# Reshaping a minibinder against a thioredoxin family protein

A tyrosine stands out from one helix of the target, a thioredoxin family protein from Ignavibacteriales, offering a ring to lean against and a hydroxyl for hydrogen bonding. Around it lie a leucine, aspartates and arginines, and a second helical stretch adds glutamates and more aromatic rings.

Target sequence: MEENVKLALAGKSVSFDEFLNNAENKVENTWTGDQDLLDYTKLNIQRMKRIIKTYTPSAEILDAMKRIRDKQTWMVITEDWCGDSAQNLPFISKIADLNGSVSLRIIERDRNLDIMDMYLTSGARSIPKLIAFDKEGNELFQWGARPASAAELMKNMREQGLKKEEMIEKLHFWYAKNKGADLEKEFITLLSK

Starting minibinder, 63 residues: MSKKEVVINFFFAVLAMLYDMYFDSGGDPKVKEKIDEVKRMMEEFKKNPNPDYKEIKRILLGF

Structure prediction before any mutation:
């Protein structure tokens, strides 16, 4: 684990509950700042809360998480205005909670670009990005920014020349239909290695 | 990002939530009606050269 990652986890990281609470406080108490990003954050809060309320982890992901014997740190690089984060992070949080040896720690991308640039997705600063570390700080796996099927859908639509708005709509429809099923399958695979 | 782009993104955020409700409810026709209404509003918004951005965002946040 690089020194800048250690320092960020110790001094800049928050839990998912803190992340959500900080986002709520930002929306409720800020009367200045970038109003467009605050409006995104408001809708993302609603989405994350809905997923937390409605998602029940499968027996398969429960079994996979039970096999974790030693401490792991799951670092997620993200922002509260990010739509893909609102779609994926609440599932990841509930999965992490299945085993008390797993600690989910969230850091902001835009305040930690040196770390973001260590964990690019196809050369891009795509979020959410998860990096799992063992108790000794060795990398176990990476995940993000989307389930593979969602990423393939976006790639295909881009190659077909679809407008950005149409691509975004179809991605949200895909997430609503998938309900975290592909994310679970990918985590089960990553955890079996 | 332009004001028009911001409001289009709000339309998509509302549609995302309605899609979740639609699938969670097993295809509730009342939710389908809201989806169709939001889509109609988005098309009318795109055609309007002088939209009332604050009013549209207010209506969208009430869904």
């Amino acid at each position: 684990m690089e020194e800048n990652v250690k320092l960020a986890l110790a001094g800049k990281s928050v839990s998912f509950d803190e992340f959500l609470n900080n986002a709520e406080n930002k929306v409720e108490n800020t009367w200045t700042g970038d109003q467009d990003l605050l409006d995104y954050t408001k809708l993302n809060i609603q989405r994350m809360k809905r997923i937390i309320k409605t998602y029940t982890p499968s027996a398969e992901i429960l079994d996979a998480m039970k096999r974790i014997r030693d401490k792991q740190t799951w670092m997620v690089i993200t922002e509260d205005w990010c739509g893909d984060s609102a779609q994926n992070l609440p599932f990841i949080s509930k999965i992490a909670d299945l085993n008390g040896s797993v600690s989910l720690r969230i850091i902001e991308r835009d305040r930690n670009l040196d770390i973001m640039d260590m964990y690019l997705t196809s050369g891009a600063r795509s979020i959410p990005k998860l990096i799992a570390f063992d108790k000794e700080g060795n990398e176990l796996f990476q995940w993000g920014a989307r389930p593979a099927s969602a990423a393939e859908l976006m790639k295909n639509m881009r190659e077909q020349g679809l407008k950005k708005e149409e691509m975004i709509e179809k991605l949200h429809f895909w997430y609503a239909k998938n309900k975290g099923a592909d994310l679970e399958k990918e985590f089960i695979t990553l955890l079996s290695k | 990002m332009s004001k028009k782009e911001v409001v289009i993104n709000f339309f998509f955020a509302v549609l995302a939530m309605l899609y979740d409700m639609y699938f969670d409810s097993g295809g509730d026709p009342k939710v389908k009606e809201k989806i169709d209404e939001v889509k109609r509003m988005m098309e009318e918004f795109k055609k309007n050269p002088n939209p009332d951005y604050k009013e549209i965002k207010r209506i969208l946040l009430g869904f």

Every structure and outcome here reflects how a prediction model sees the interface, and none comes from an experiment.

The binder's first helix makes most of the starting contacts, running from target Asp36 and Tyr40 to Arg50 and Lys179. Its second helix reaches target Glu169, and its third meets target Asp39 and Leu43.

## Tyr53 to Leu

In the binder's third helix, Tyr53 to Leu leaves the ranking about the same. Neither side chain keeps in touch with the target, so the interface has little to gain or lose. The starting design remains the running best.

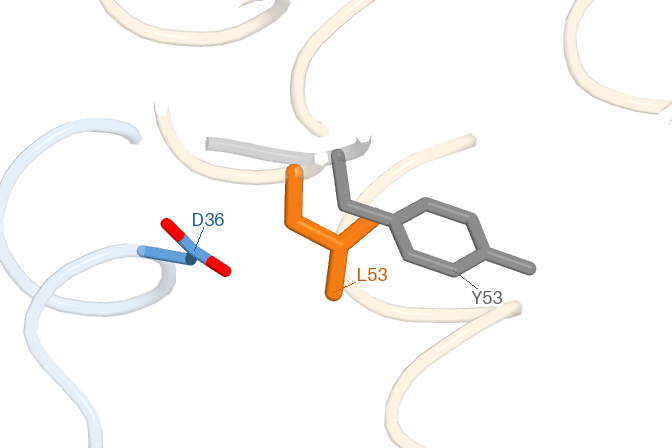
Binder Tyr53 to Leu, with the old side chain in gray, the new one in orange and target Asp36 in blue. Here and below, any dashes link polar atoms that lie close in one sampled model; the text follows the consensus of the predictions, so the two can differ.

## Lys57 to Ser

The predicted effect of Lys57 to Ser, in the same helix, is neutral. Lysine forms a salt bridge with target Asp39, whereas serine makes no lasting contact. The bridge seems to be worth little, as is common where water competes for the charges. Lysine stays.

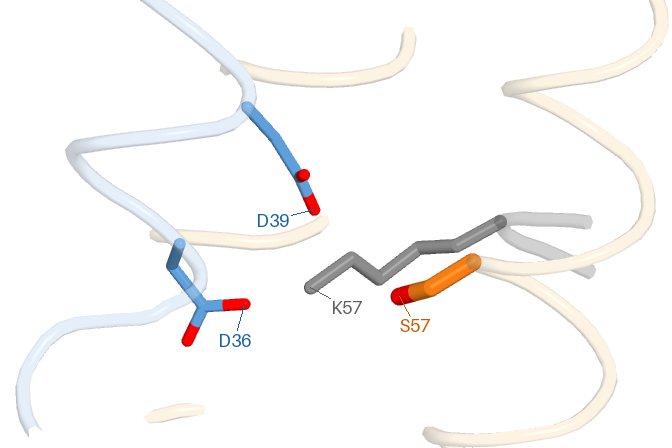
Binder Lys57 to Ser, with target Asp36 and Asp39.

## Phe10 to Leu

With Phe10 to Leu in the first helix, the variant ranks higher and becomes the running best. Phenylalanine rests against target Asp39 and Leu43; leucine keeps both and adds Tyr40. Binder Val6 also reaches target Tyr40, and binder Leu61 reaches target Asp39. The smaller side chain may let the helices settle together more closely.

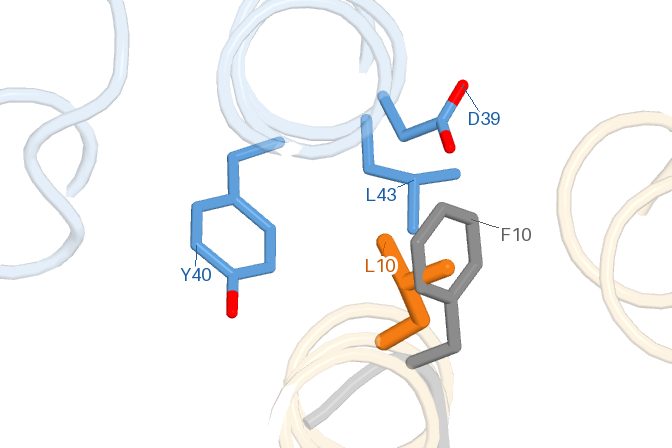
Binder Phe10 to Leu, with target Asp39, Tyr40 and Leu43.

## Leu61 to Glu

Changing third-helix Leu61 to Glu is expected to give a weaker binder. Leucine lies across target Asp39, Lys42 and Leu43, but glutamate holds none of them, and binder Val6 loses target Tyr40. A carboxylate probably suits neither the greasy leucine nor the acidic aspartate opposite it. The substitution is dropped.

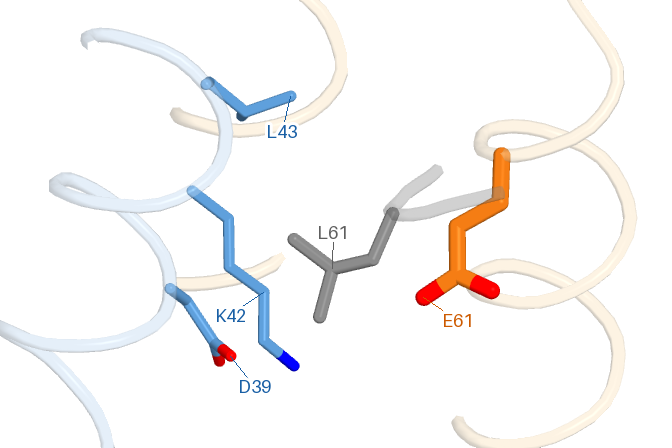
Binder Leu61 to Glu, with target Asp39, Lys42 and Leu43.

## Asp24 to Lys

Asp24 to Lys, late in the first helix, ranks far lower and is discarded. Aspartate pairs with target Arg50 and Lys179; with lysine there, the binder can no longer be placed reliably on the target. Repulsion from that basic patch is the likely cause, though there is no trustworthy structure to check.

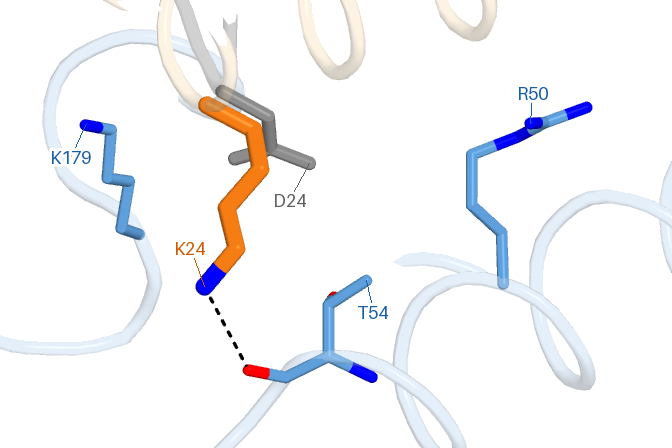
Binder Asp24 to Lys, with target Arg50, Thr54 and Lys179.

## Val14 to Ile

Midway along the first helix, Val14 to Ile has a negative predicted effect, so valine stays. Both side chains touch target Leu43, and binder Met1 gains a contact with target Tyr40. These contacts do not explain the drop.

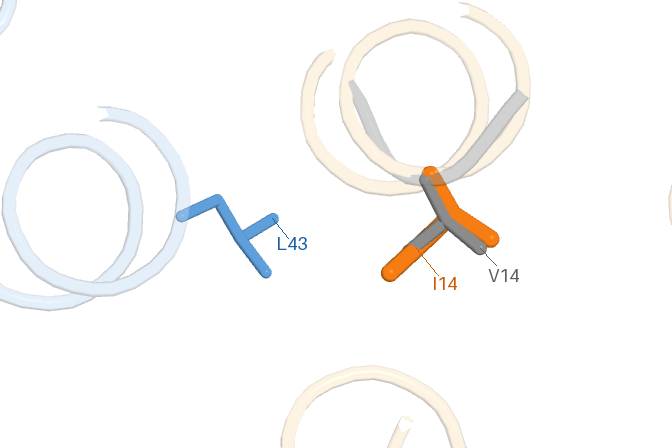
Binder Val14 to Ile, with target Leu43.

## Ala13 to Met

Next door, Ala13 to Met ranks far higher and is carried forward. Alanine reaches only target Leu43, while methionine spans both Leu43 and Tyr40. Binder Asp20 also gains salt bridges to target Arg50 and Lys179. The long, flexible side chain plausibly fills hydrophobic space that a methyl group leaves empty.

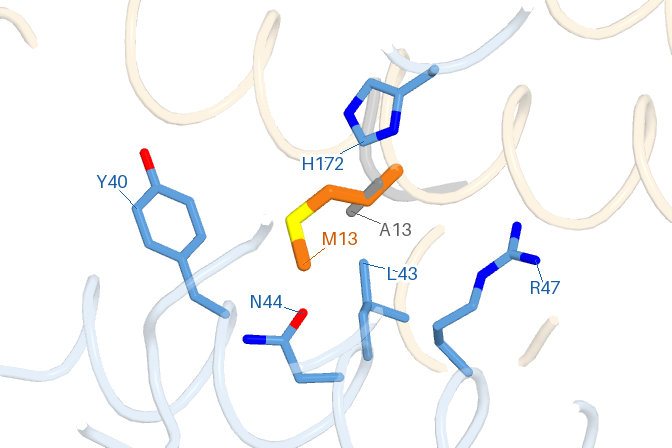
Binder Ala13 to Met, with target Tyr40, Leu43, Asn44, Arg47 and His172.

## Val14 to Leu

On this new background, binder Val14 to Leu ranks lower and is set aside. Either residue only grazes target Leu43, so again the contacts offer no explanation. Since isoleucine and leucine both fall short of valine, room at this position may be limited.

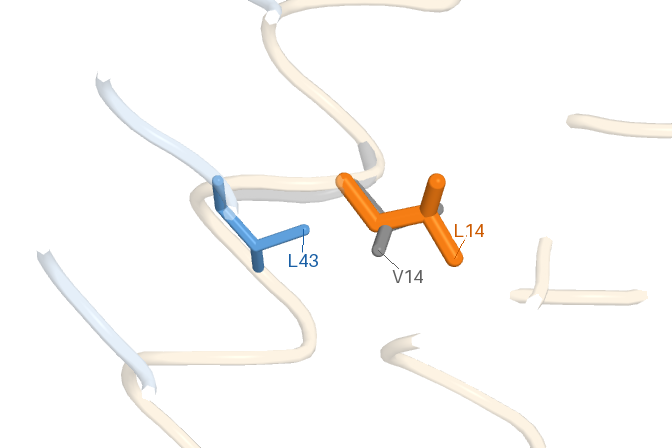
Binder Val14 to Leu, with target Leu43.

## Val6 to Ile and Asn9 to Met

Together, Val6 to Ile and Asn9 to Met, early in the first helix, have a strongly negative predicted effect. Isoleucine keeps valine's contact with target Asp36 but loses Tyr40. Methionine still leans on that tyrosine, without asparagine's hydrogen bond.

Farther along, binder Asp20 loses its salt bridges and binder Ala16 its backbone hydrogen bond to target Arg47, while binder Phe23 gains one to target Lys179. A poorer fit around the tyrosine could be responsible, but the substitutions cannot be judged separately. Neither is kept.

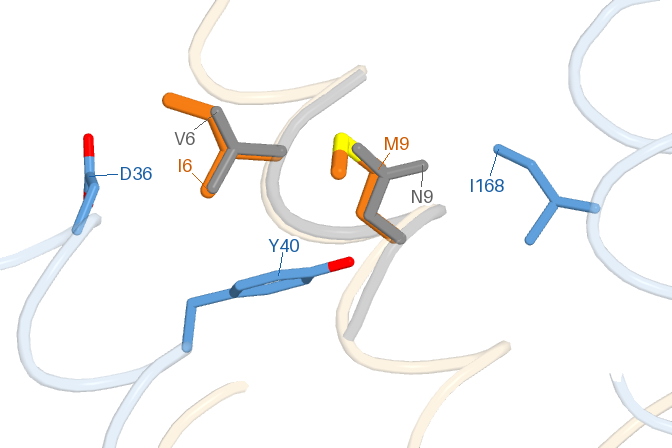
Binder Val6 to Ile and Asn9 to Met, with target Asp36, Tyr40 and Ile168.

## Ile8 to Leu and Lys57 to Trp

The variant combining first-helix Ile8 to Leu with third-helix Lys57 to Trp is expected to be a much weaker binder. Beforehand, the isoleucine touches target Glu165 and the lysine forms salt bridges with target Asp36 and Asp39. Afterward, the binder's placement is too uncertain to read contacts from. Either substitution, or both, could be the cause, and the running best stands.

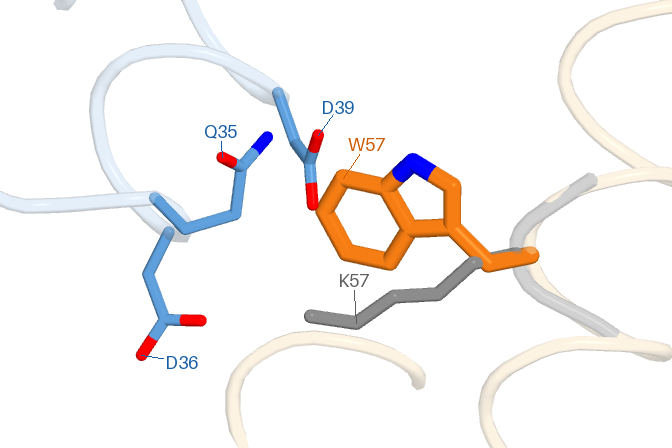
Binder Lys57 to Trp, with the variant laid onto the earlier design's pose beside target Gln35, Asp36 and Asp39.

## Tyr19 to Phe

For Tyr19 to Phe in the first helix, the predicted effect is positive, giving a new running best. Tyrosine hydrogen bonds to target Glu169 and touches Phe173. Without the hydroxyl, the ring lies against target Glu169, His172 and Phe173, suggesting that broader packing is worth more here than the polar bond.

Binder Phe23 gains a backbone hydrogen bond to target Lys179, while binder Ala16 loses its bond to target Arg47 and binder Asp20 loses its salt bridges. The same shifts accompany the much poorer variant at positions 6 and 9, so they are unlikely to decide either result.

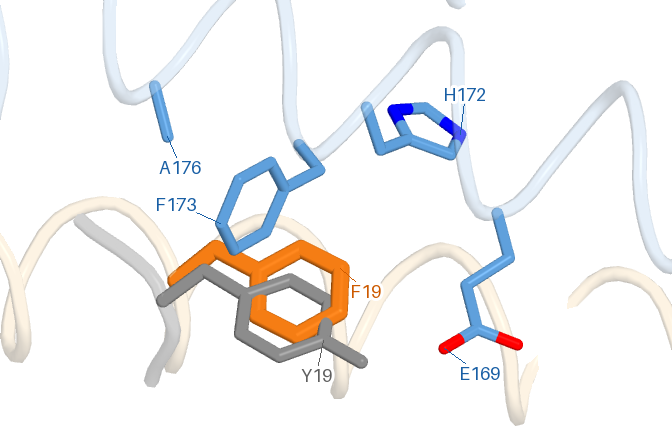
Binder Tyr19 to Phe, with target Glu169, His172, Phe173 and Ala176.

## Met21 to Glu

Met21 to Glu, also in the first helix, ranks about level with the running best and is not adopted. Both side chains lie against target Arg50. Despite the opposite charges, no salt bridge appears, which may be why nothing is gained.

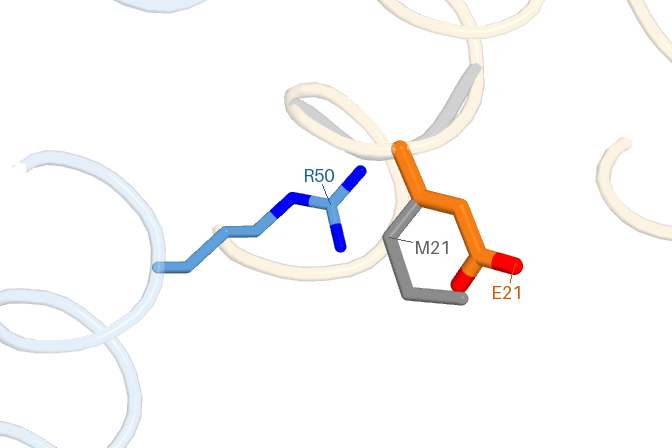
Binder Met21 to Glu, with target Arg50.

## Leu61 to Tyr

Back in the third helix, Leu61 to Tyr makes no clear difference to the ranking. Tyrosine preserves leucine's contacts with target Asp39, Lys42 and Leu43, adding a hydrogen bond to Asp39 and a backbone hydrogen bond with Gln46. Some packing is gained elsewhere, while binder Lys57 loses its bridge to target Asp36. Covering this patch seems to matter more than adding polar bonds to it. Leucine stays.

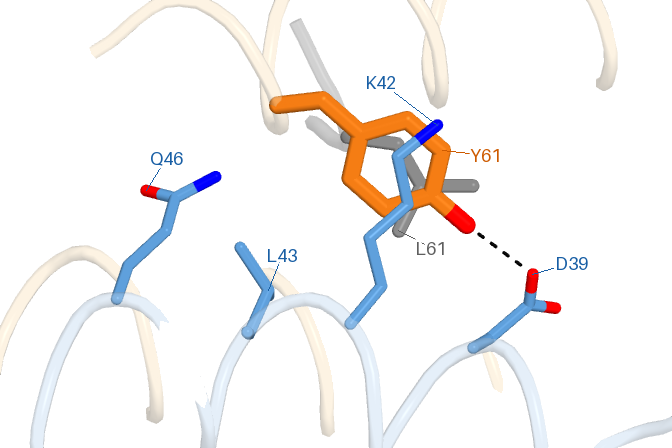
Binder Leu61 to Tyr, with target Asp39, Lys42, Leu43 and Gln46.

## Lys39 to Tyr

In the second helix, Lys39 to Tyr has a neutral predicted effect, and lysine is retained. Its salt bridge to target Glu169 gives way to a hydrogen bond and packing with the same residue, apparently an even trade. Binder Met17 gains target Arg50, while binder Phe19 loses target Glu169 and binder Phe23 its backbone bond to target Lys179.

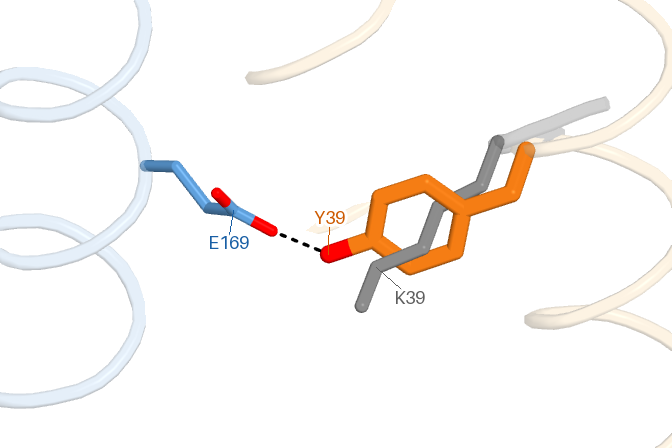
Binder Lys39 to Tyr, with target Glu169.

## Phe12 to Leu and Ala16 to Gly

Pairing Phe12 to Leu with Ala16 to Gly in the first helix is expected to make a stronger binder, and both are carried forward. Leucine meets the same target residues as phenylalanine: Glu165, Ile168 and Glu169. Where alanine rests on target His172, glycine only brushes His172 and Arg47. Binder Glu43 also comes near target Glu165, normally an unfavorable pairing.

The contacts do not account for the gain. Less bulk might ease the helix into place, but neither substitution can be credited alone.

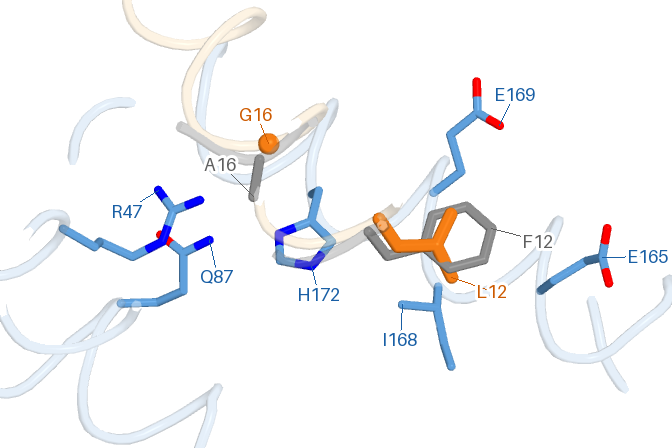
Binder Phe12 to Leu and Ala16 to Gly, with target Arg47, Glu165, Ile168, Glu169 and His172.

## Asp24 to Tyr

Binder Asp24 to Tyr ranks about the same, so aspartate stays. Tyrosine gives up the salt bridges to target Arg50 and Lys179 and leans on Thr54, while binder Asp20 settles against target Arg50. The bridges thus appear replaceable, which suggests that lysine's trouble at this position is its positive charge.

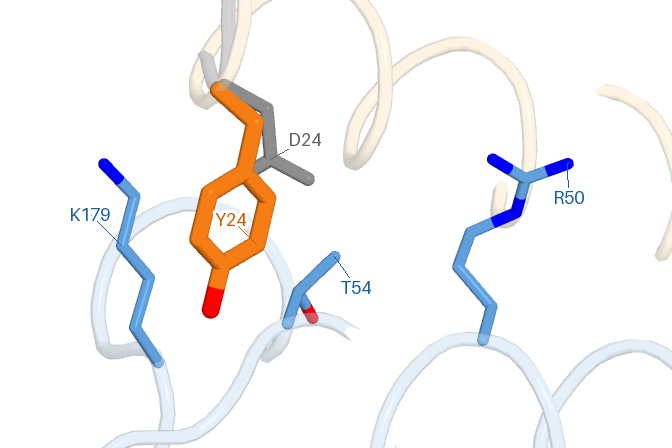
Binder Asp24 to Tyr, with target Arg50, Thr54 and Lys179.

## The resulting design

The overall best carries Phe10 to Leu, Phe12 to Leu, Ala13 to Met, Ala16 to Gly and Tyr19 to Phe, all in the first helix. It ranks far higher than the start, and its interface is predicted with confidence.

Final sequence: MSKKEVVINLFLMVLGMLFDMYFDSGGDPKVKEKIDEVKRMMEEFKKNPNPDYKEIKRILLGF

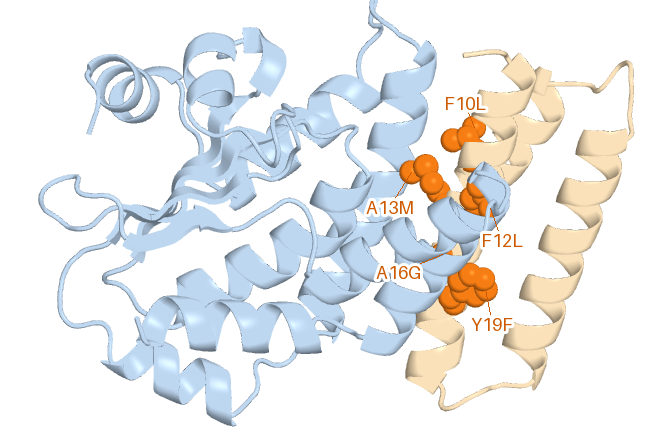
The final complex, with the target in pale blue, the binder in pale orange and side chains that differ from the start as orange spheres.

## What this target wants

The predictions favor well-fitted nonpolar side chains along one binder helix. Against target Tyr40 and Leu43, they prefer leucine at binder position 10 and, especially, methionine at 13, alongside binder Val6 and the hydrogen-bonding Asn9. Toward target His172 and Phe173, they prefer phenylalanine to tyrosine at 19, with binder Phe23 extending the aromatic contact. Leucine at 12 and glycine at 16 are favored as a pair.

Binder position 61 does equally well with leucine or tyrosine over target Leu43. The salt bridges from binder Asp24, Lys39 and Lys57 can each be replaced without a clear predicted cost, and extra hydrogen bonds need not help.

The predictions argue against placing like charges opposite the target's at binder positions 24 (lysine) and 61 (glutamate), and against enlarging Val14. They also strongly disfavor Val6 to Ile with Asn9 to Met, and Ile8 to Leu with Lys57 to Trp, though each substitution's share remains unknown.